The target was the bleomycin resistance protein from Pseudomonadota.

Target sequence: MEWAALVPELICSDLAESVCFYRDVLGFRIRFERPEDGFAYLEIGRAQLMLEQYSRDAWLIGLLERPFGRGINLQIEVDSLDPILDRIRNAGVALFVEPRTSWYRQDDIEHGQIEMLVQDPDGYLLRLVEILPERPVSG

Starting nanobody, numbered sequentially: QLQLVESGGGLVQAGGSMRLSCAASGSIIGYVMGWHRQAPGKQRELVAAISNRRTNYDDSVKGRFTISRDNTKNTVYLQMNSLKVEDTAVYYCARRRFTGKGVISYWGQGTQVTVSS

Co-folded model of the target and the binder:
Amino acid sequence: MEWAALVPELICSDLAESVCFYRDVLGFRIRFERPEDGFAYLEIGRAQLMLEQYSRDAWLIGLLERPFGRGINLQIEVDSLDPILDRIRNAGVALFVEPRTSWYRQDDIEHGQIEMLVQDPDGYLLRLVEILPERPVSG
Amino acid sequence: QLQLVESGGGLVQAGGSMRLSCAASGSIIGYVMGWHRQAPGKQRELVAAISNRRTNYDDSVKGRFTISRDNTKNTVYLQMNSLKVEDTAVYYCARRRFTGKGVISYWGQGTQVTVSS
């Protein structure tokens, strides 16, 4: 398996809680972890990210205040949103933006995606996207 | 450089069946794959498209054509059943990715399908 060239690392207030959210609700897989260092490396499809337990020794450029990750969102392309949405609802997690389908017309073809937005336990904003097959423009 | 090579075309009688294949020289994972066709004197039109798990078809081929993909072989297929003379065209394989602001496309050279009555 290849490593991604860009891998975000998210500082977590409670690493165990965050790992459970990404693994059990969003369907990420743990690629490896170092619990003694407060660290987990996660992936879903071709997307990869790291979670790190907050500590005074973490690489922080300032004080963290909730929601974490202000001004950034992570777009994560997944194979299917449906099973993730089911787990989000079953876990009682509120969506930041409910699933919506967008179509972009190019000539006689439309290109589409479904997206939904959810915050993780610390407020990091995730934009989950499923790419749709192209369709002919309806007359 | 990515290459898409179509195969399986030829001559077939109306009502017959044919299977087209498109082999990619690189990964098709994360791309929308599709079949387009161009009949003489007409513009190229979308026939079928497939993302990871979803498909779309032109109305004229629904129920007769099936698109599928094998990501481990970097190959996409078009099974064509109950063929009609109107299906006669050059069939092109496409690998496409929508970026929100544009479409990156690669096309094969095409394979001729001729349906005789």
């Amino acid at each position: 398996m290849e490593w991604a060239a860009l891998v975000p690392e998210l500082i977590c207030s409670d690493l165990a809680e965050s790992v459970c959210f990404y693994r059990d609700v969003l369907g990420f897989r743990i690629r490896f972890e170092r619990p003694e260092d407060g660290f987990a490396y996660l992936e879903i499809g071709r997307a990869q990210l790291m979670l790190e337990q907050y500590s005074r020794d973490a690489w922080l450029i300032g004080l963290l205040e909730r929601p974490f990750g202000r001004g950034i969102n992570l777009q994560i392309e997944v194979d299917s949103l449906d099973p993730i949405l089911d787990r989000i609802r079953n876990a009682g997690v509120a969506l930041f933006v409910e699933p919506r389908t967008s179509w972009y017309r190019q000539d006689d073809i439309e290109h589409g995606q479904i997206e939904m937005l959810v915050q993780d336990p610390d407020g990091y904003l995730l934009r989950l996207v499923e790419i749709l097959p192209e369709r002919p423009v309806s007359g | 450089q990515l290459q898409l090579v179509e195969s399986g075309g030829g001559l077939v009688q109306a009502g017959g069946s044919m299977r087209l294949s498109c082999a990619a020289s690189g990964s098709i994972i994360g791309y929308v794959m599709g079949w387009h066709r161009q009949a003489p004197g007409k513009q190229r039109e979308l026939v079928a498209a497939i993302s990871n798990r979803r498909t779309n078809y032109d109305d004229s081929v629904k129920g007769r054509f099936t698109i599928s993909r094998d990501n481990t072989k970097n190959t996409v297929y078009l099974q064509m059943n109950s063929l009609k003379v109107e299906d006669t065209a050059v069939y092109y394989c496409a690998r496409r990715r929508f970026t929100g602001k544009g479409v990156i496309s690669y096309w094969g050279q095409g394979t001729q399908v001729t349906v005789s009555s």

All structures and binding changes here were computed, and none was checked by experiment.

The predicted affinity conferred by changing binder asparagine 56 to isoleucine fell far below that of the starting design, which remained the reference. In CDR2, Asn56 had rested against target Pro133 and Arg135 and hydrogen-bonded to the backbone of Glu134. Isoleucine's side chain cannot make that bond, a likely reason for the loss, though the variant could not be reliably placed on the target.

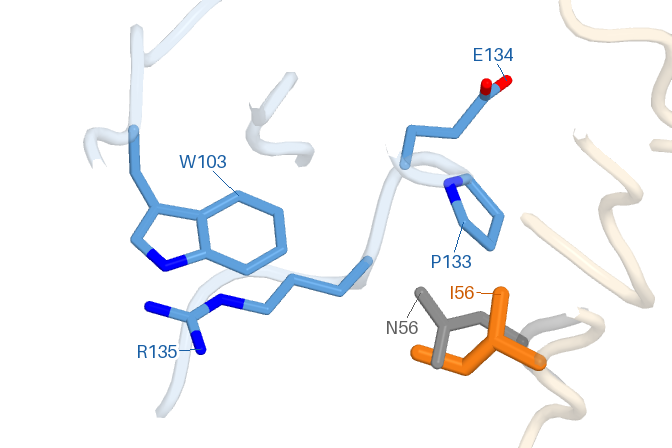
Asparagine 56 to isoleucine, with the old side chain in gray, the new one in orange, and target Trp103, Pro133, Glu134 and Arg135 in blue. Only one of the repeated predictions is pictured each time, with dashes for its possible hydrogen bonds; the text goes by what most predictions agree on, which may be fewer bonds.

After phenylalanine 98 to valine in CDR3, modelled binding was greatly reduced. The ring had lain against target Tyr104 and His111, and the variant gave no dependable complex. Valine is hydrophobic too, but it probably lacked the reach and flat face to meet those aromatic side chains. Phe98 stayed.

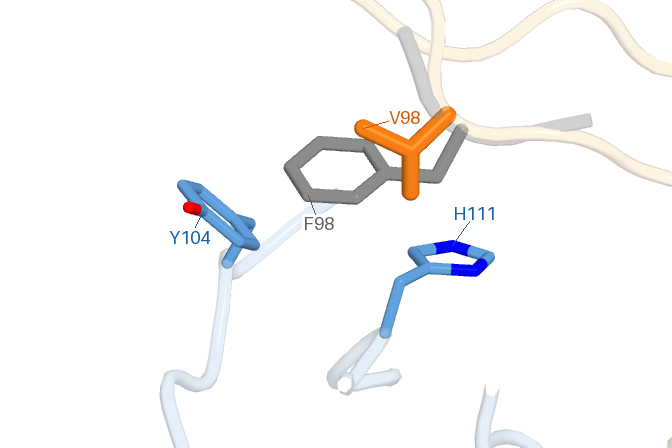
Phenylalanine 98 to valine, beside target Tyr104 and His111.

Arginine 54 to tyrosine in CDR2 made for an essentially unchanged binder in the prediction and was not kept. Tyrosine preserved the packing against target Leu132 and Pro133 but gave up the salt bridges to Asp82 and Glu130. Elsewhere, binder Tyr31 gained a hydrogen bond to target Arg46, binder Asn52 shifted its bond to the backbone of target Asp79, and binder Val103 left target Gln106. Gains and losses may have cancelled.

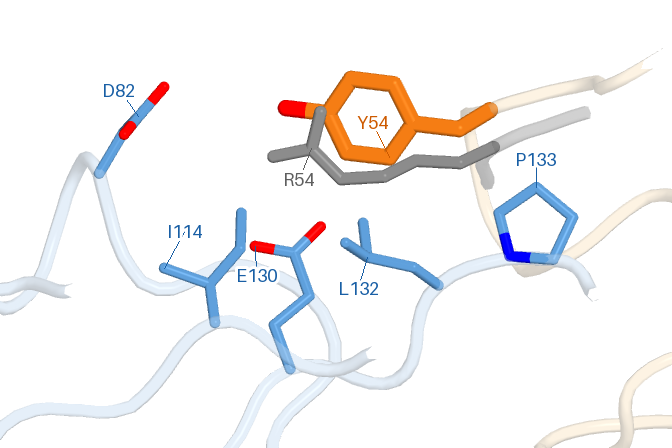
Arginine 54 to tyrosine, with target Asp82, Glu130, Leu132 and Pro133.

The computed affinity conferred by combining isoleucine 29 to serine, serine 51 to alanine, arginine 97 to aspartate and valine 103 to glycine trailed the reference badly, and the set was dropped. Binder Ser51 had hydrogen-bonded to the backbone of target Ile131, and Arg97 had paired with target Glu77 despite the nearby positive charge of target Arg46. Val103 had leaned on target Gln106 and His111, while Ile29 only grazed Arg46. Aspartate may have been repelled by Glu77, but without a credible model or separate tests, no one substitution could be blamed.

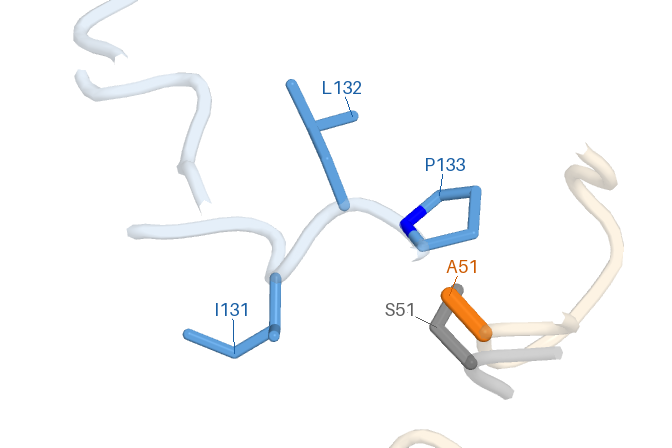
Serine 51 to alanine, next to target Ile131, Leu132 and Pro133.

Predicted binding after lysine 101 to glycine improved, and this variant became the reference. Neither residue at this CDR3 position held a lasting contact with the target, and binder Val103 lost its packing against target Gln106, so the contacts did not explain the gain. Glycine might have let the loop adopt a more comfortable backbone shape.

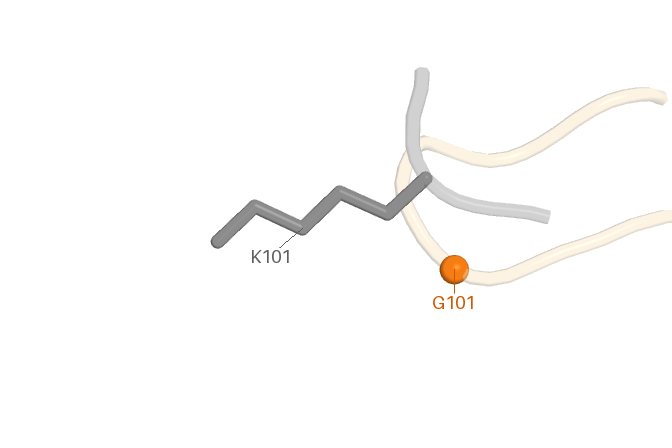
Lysine 101 to glycine, with no target residue near enough to draw.

Together, serine 51 to tryptophan, arginine 54 to asparagine, threonine 55 to phenylalanine and phenylalanine 98 to isoleucine made for a far worse predicted binder, which was discarded. No trustworthy bound arrangement emerged. In the reference, Ser51 and Arg54 lined target residues 130 to 133, Thr55 brushed target Pro133, and Phe98 met target Tyr104 and His111. Crowding by tryptophan, loss of the salt bridge to target Glu130 and loss of the ring at 98 were all plausible causes.

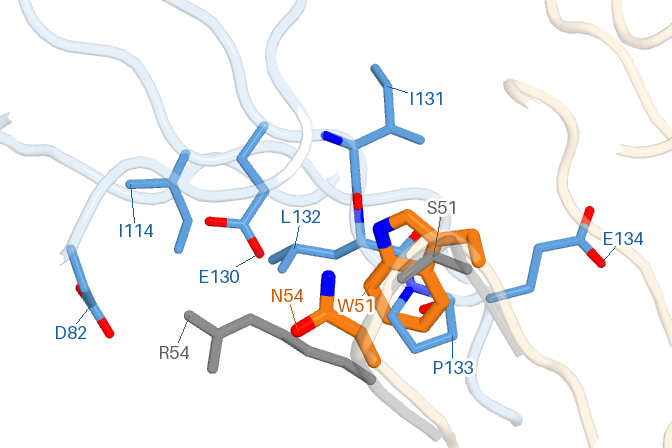
Arginine 54 to asparagine and serine 51 to tryptophan, overlaid on the earlier design's pose near target Asp82 and Glu130 through Glu134.

The expected affinity conferred by isoleucine 29 to tryptophan roughly equalled that of the reference. Where isoleucine in CDR1 had hardly reached target Arg46, tryptophan covered Gly45, Arg46 and Asp79 and hydrogen-bonded to Asp79. Binder Arg53 also gained a salt bridge to that aspartate. The added contacts brought no evident benefit, and Ile29 was retained.

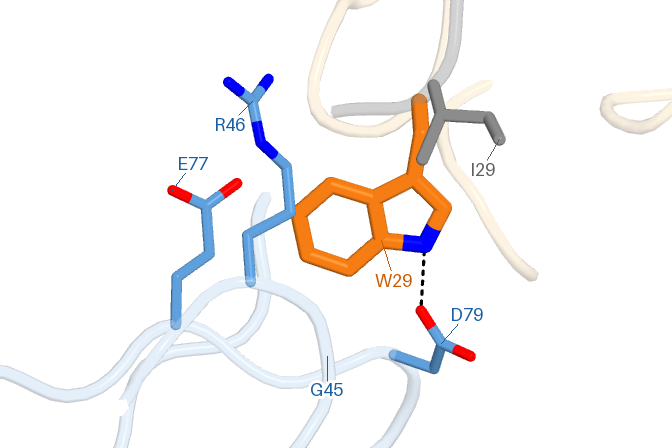
Isoleucine 29 to tryptophan, with target Gly45, Arg46, Glu77 and Asp79.

After tyrosine 57 to leucine, computed binding was about the same. This CDR2 tyrosine had only skimmed target Pro136, and leucine found no stable partner. Binder Val103 regained target Gln106, while binder Val32 and Asn56 lost contacts with target Pro133, and Leu46 lost target Ile109. The position seemed peripheral, and the substitution was not carried forward.

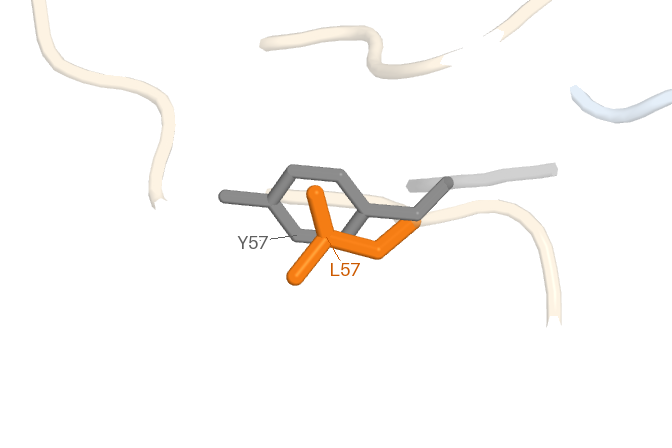
Tyrosine 57 to leucine, with no target residue within drawing distance.

Serine 51 to methionine in CDR2 made for a better predicted binder and joined Gly101 in the reference. Serine's hydrogen bond to the backbone of target Ile131 disappeared, but methionine lay along Ile131 as well as Leu132 and Pro133. Binder Asn52 also gained a bond to the backbone of target Asp79. A flexible, nonpolar side chain probably suited this hydrophobic stretch better than a small hydroxyl did.

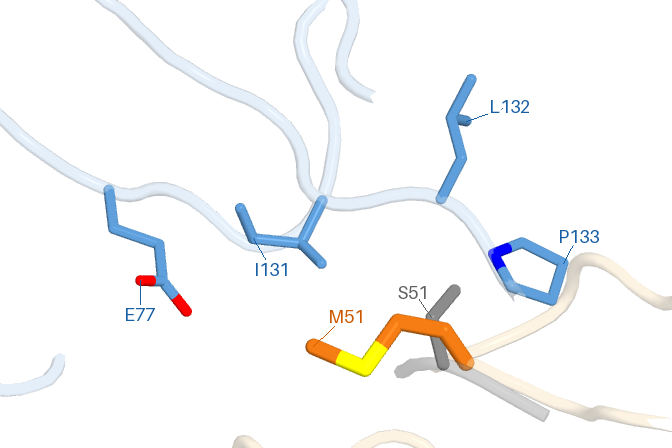
Serine 51 to methionine, with target Glu77, Ile131, Leu132 and Pro133.

The modelled affinity conferred by arginine 96 to threonine was about level with that of the reference, so Arg96 stayed. Its salt bridge and packing with target Glu134 gave way to a hydrogen bond to the same residue. Further along CDR3, Phe98 reached target Gly112, and Thr99 bonded to target Gln75 and Glu77. These additions may have offset the lost charge pair.

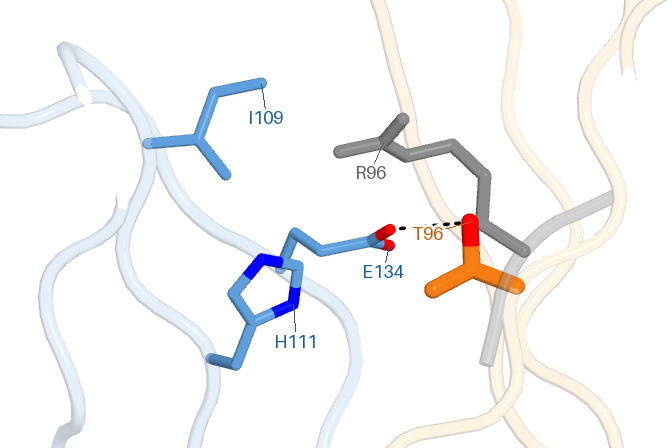
Arginine 96 to threonine, near target Ile109, His111 and Glu134.

Binding after threonine 99 to histidine was predicted to be reduced, and the variant was set aside. Neither side chain engaged the target consistently in this background, so the contacts offered no explanation.

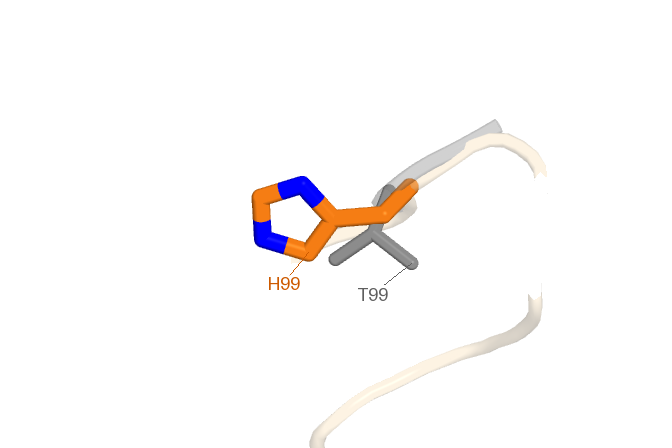
Threonine 99 to histidine, with no target residue close enough to show.

Arginine 54 to phenylalanine made for a worse binder by prediction and was rejected. Like tyrosine earlier, phenylalanine kept the contact with target Leu132 and Pro133 and lost the salt bridge to Glu130. This time no new bonds appeared elsewhere, which might account for the different outcomes, although the two rings were also tested in different backgrounds.

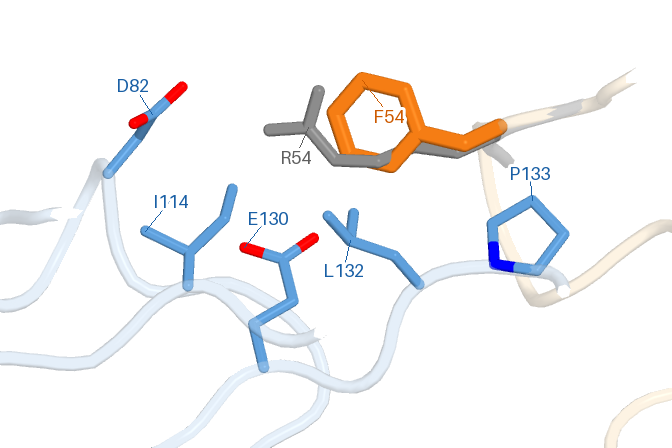
Arginine 54 to phenylalanine, with target Asp82, Glu130, Leu132 and Pro133.

The predicted affinity conferred jointly by isoleucine 50 to lysine, arginine 54 to tryptophan, phenylalanine 98 to tyrosine and glycine 101 to threonine lagged far behind the reference, and none was kept. The set removed the salt bridge to target Glu130, put a charge where Ile50 had lightly touched target Pro133, altered the ring facing target Tyr104 and His111, and replaced the helpful glycine. The modelled complex was too uncertain to show which mattered.

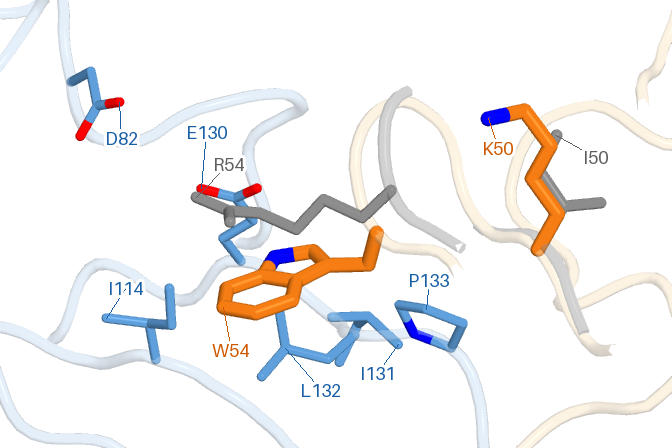
Arginine 54 to tryptophan and isoleucine 50 to lysine, overlaid on the earlier design's pose near target Asp82 and Glu130 through Pro133.

After valine 32 to serine, arginine 96 to threonine, threonine 99 to histidine and isoleucine 104 to glutamate, computed binding improved, and the variant became the reference. In CDR1, Val32 had sat against target Pro133 and Glu134. Now Ser32 and Thr96 both hydrogen-bonded to Glu134, giving it hydroxyl partners in place of the Arg96 salt bridge. His99 bonded to target Gln75, while position 104 still had no persistent contact. Binder Phe98 picked up target Gly112, Val103 regained target Gln106, and Ala49 lost target Pro133.

Alone, Thr96 had been neutral and His99 harmful. Perhaps the shorter residue at 96 let the loop settle closer, since position 99 reached Gln75 in both variants carrying Thr96. Ser32 and Glu104 were never tested separately, so the credit belonged to the set.

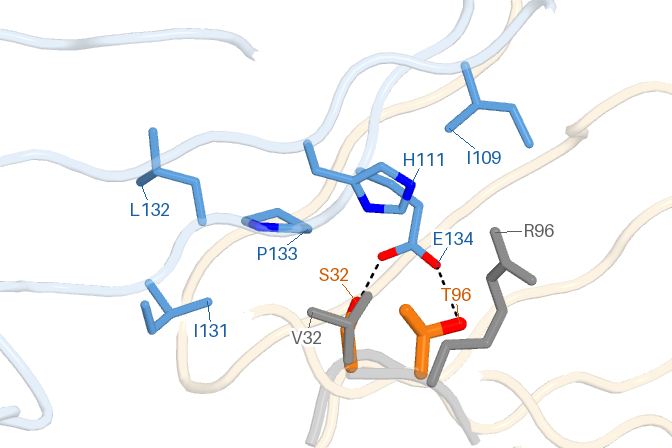
Valine 32 to serine and arginine 96 to threonine, with target Ile109, His111 and Ile131 through Glu134.

Phenylalanine 98 to tyrosine made for a practically unchanged binder in the model, so Phe98 stayed. Both rings contacted target Tyr104, His111, Gly112 and Ile131, and the hydroxyl added no bond. This tolerance suggested that tyrosine had not been the main problem in the earlier combination containing it.

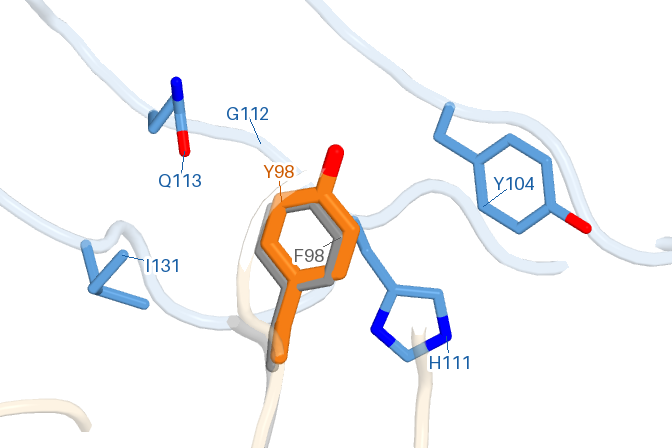
Phenylalanine 98 to tyrosine, among target Tyr104, His111, Gly112, Gln113 and Ile131.

The best design overall carried Ser32, Met51, Thr96, His99, Gly101 and Glu104. It was predicted to bind far better than the starting nanobody, with moderate confidence in the modelled interface.

Final sequence: QLQLVESGGGLVQAGGSMRLSCAASGSIIGYSMGWHRQAPGKQRELVAAIMNRRTNYDDSVKGRFTISRDNTKNTVYLQMNSLKVEDTAVYYCARTRFHGGGVESYWGQGTQVTVSS

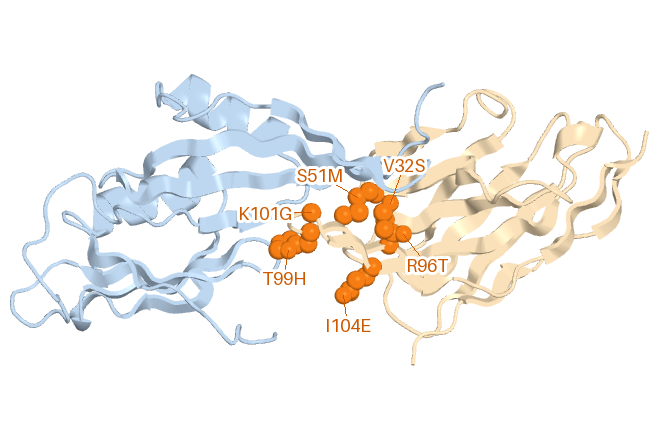
The whole final complex, with the target in pale blue, the binder in pale orange and the side chains that differ from the start as orange spheres.

The predictions favored a binder that followed the target from Glu130 to Pro136 with matching chemistry. That meant a flexible hydrophobic residue at 51 against target Ile131 to Pro133, and asparagine at 56 to bond to the target backbone. Arginine at 54 paired with target Glu130, though tyrosine was tolerated there. Framework Leu46, never varied, covered the far end of this stretch. Small hydroxyl residues at 32 and 96 suited target Glu134 as part of the set with His99 and Glu104.

In CDR3, the predictions favored phenylalanine or tyrosine at 98 against target Tyr104 and His111, and glycine at 101. Arg97 kept its pairing with target Glu77, though its value was never isolated. The substitutions to avoid were isoleucine at 56, valine at 98, phenylalanine at 54 and histidine at 99 on its own, while extra contact from a bulky residue at 29 brought no predicted gain.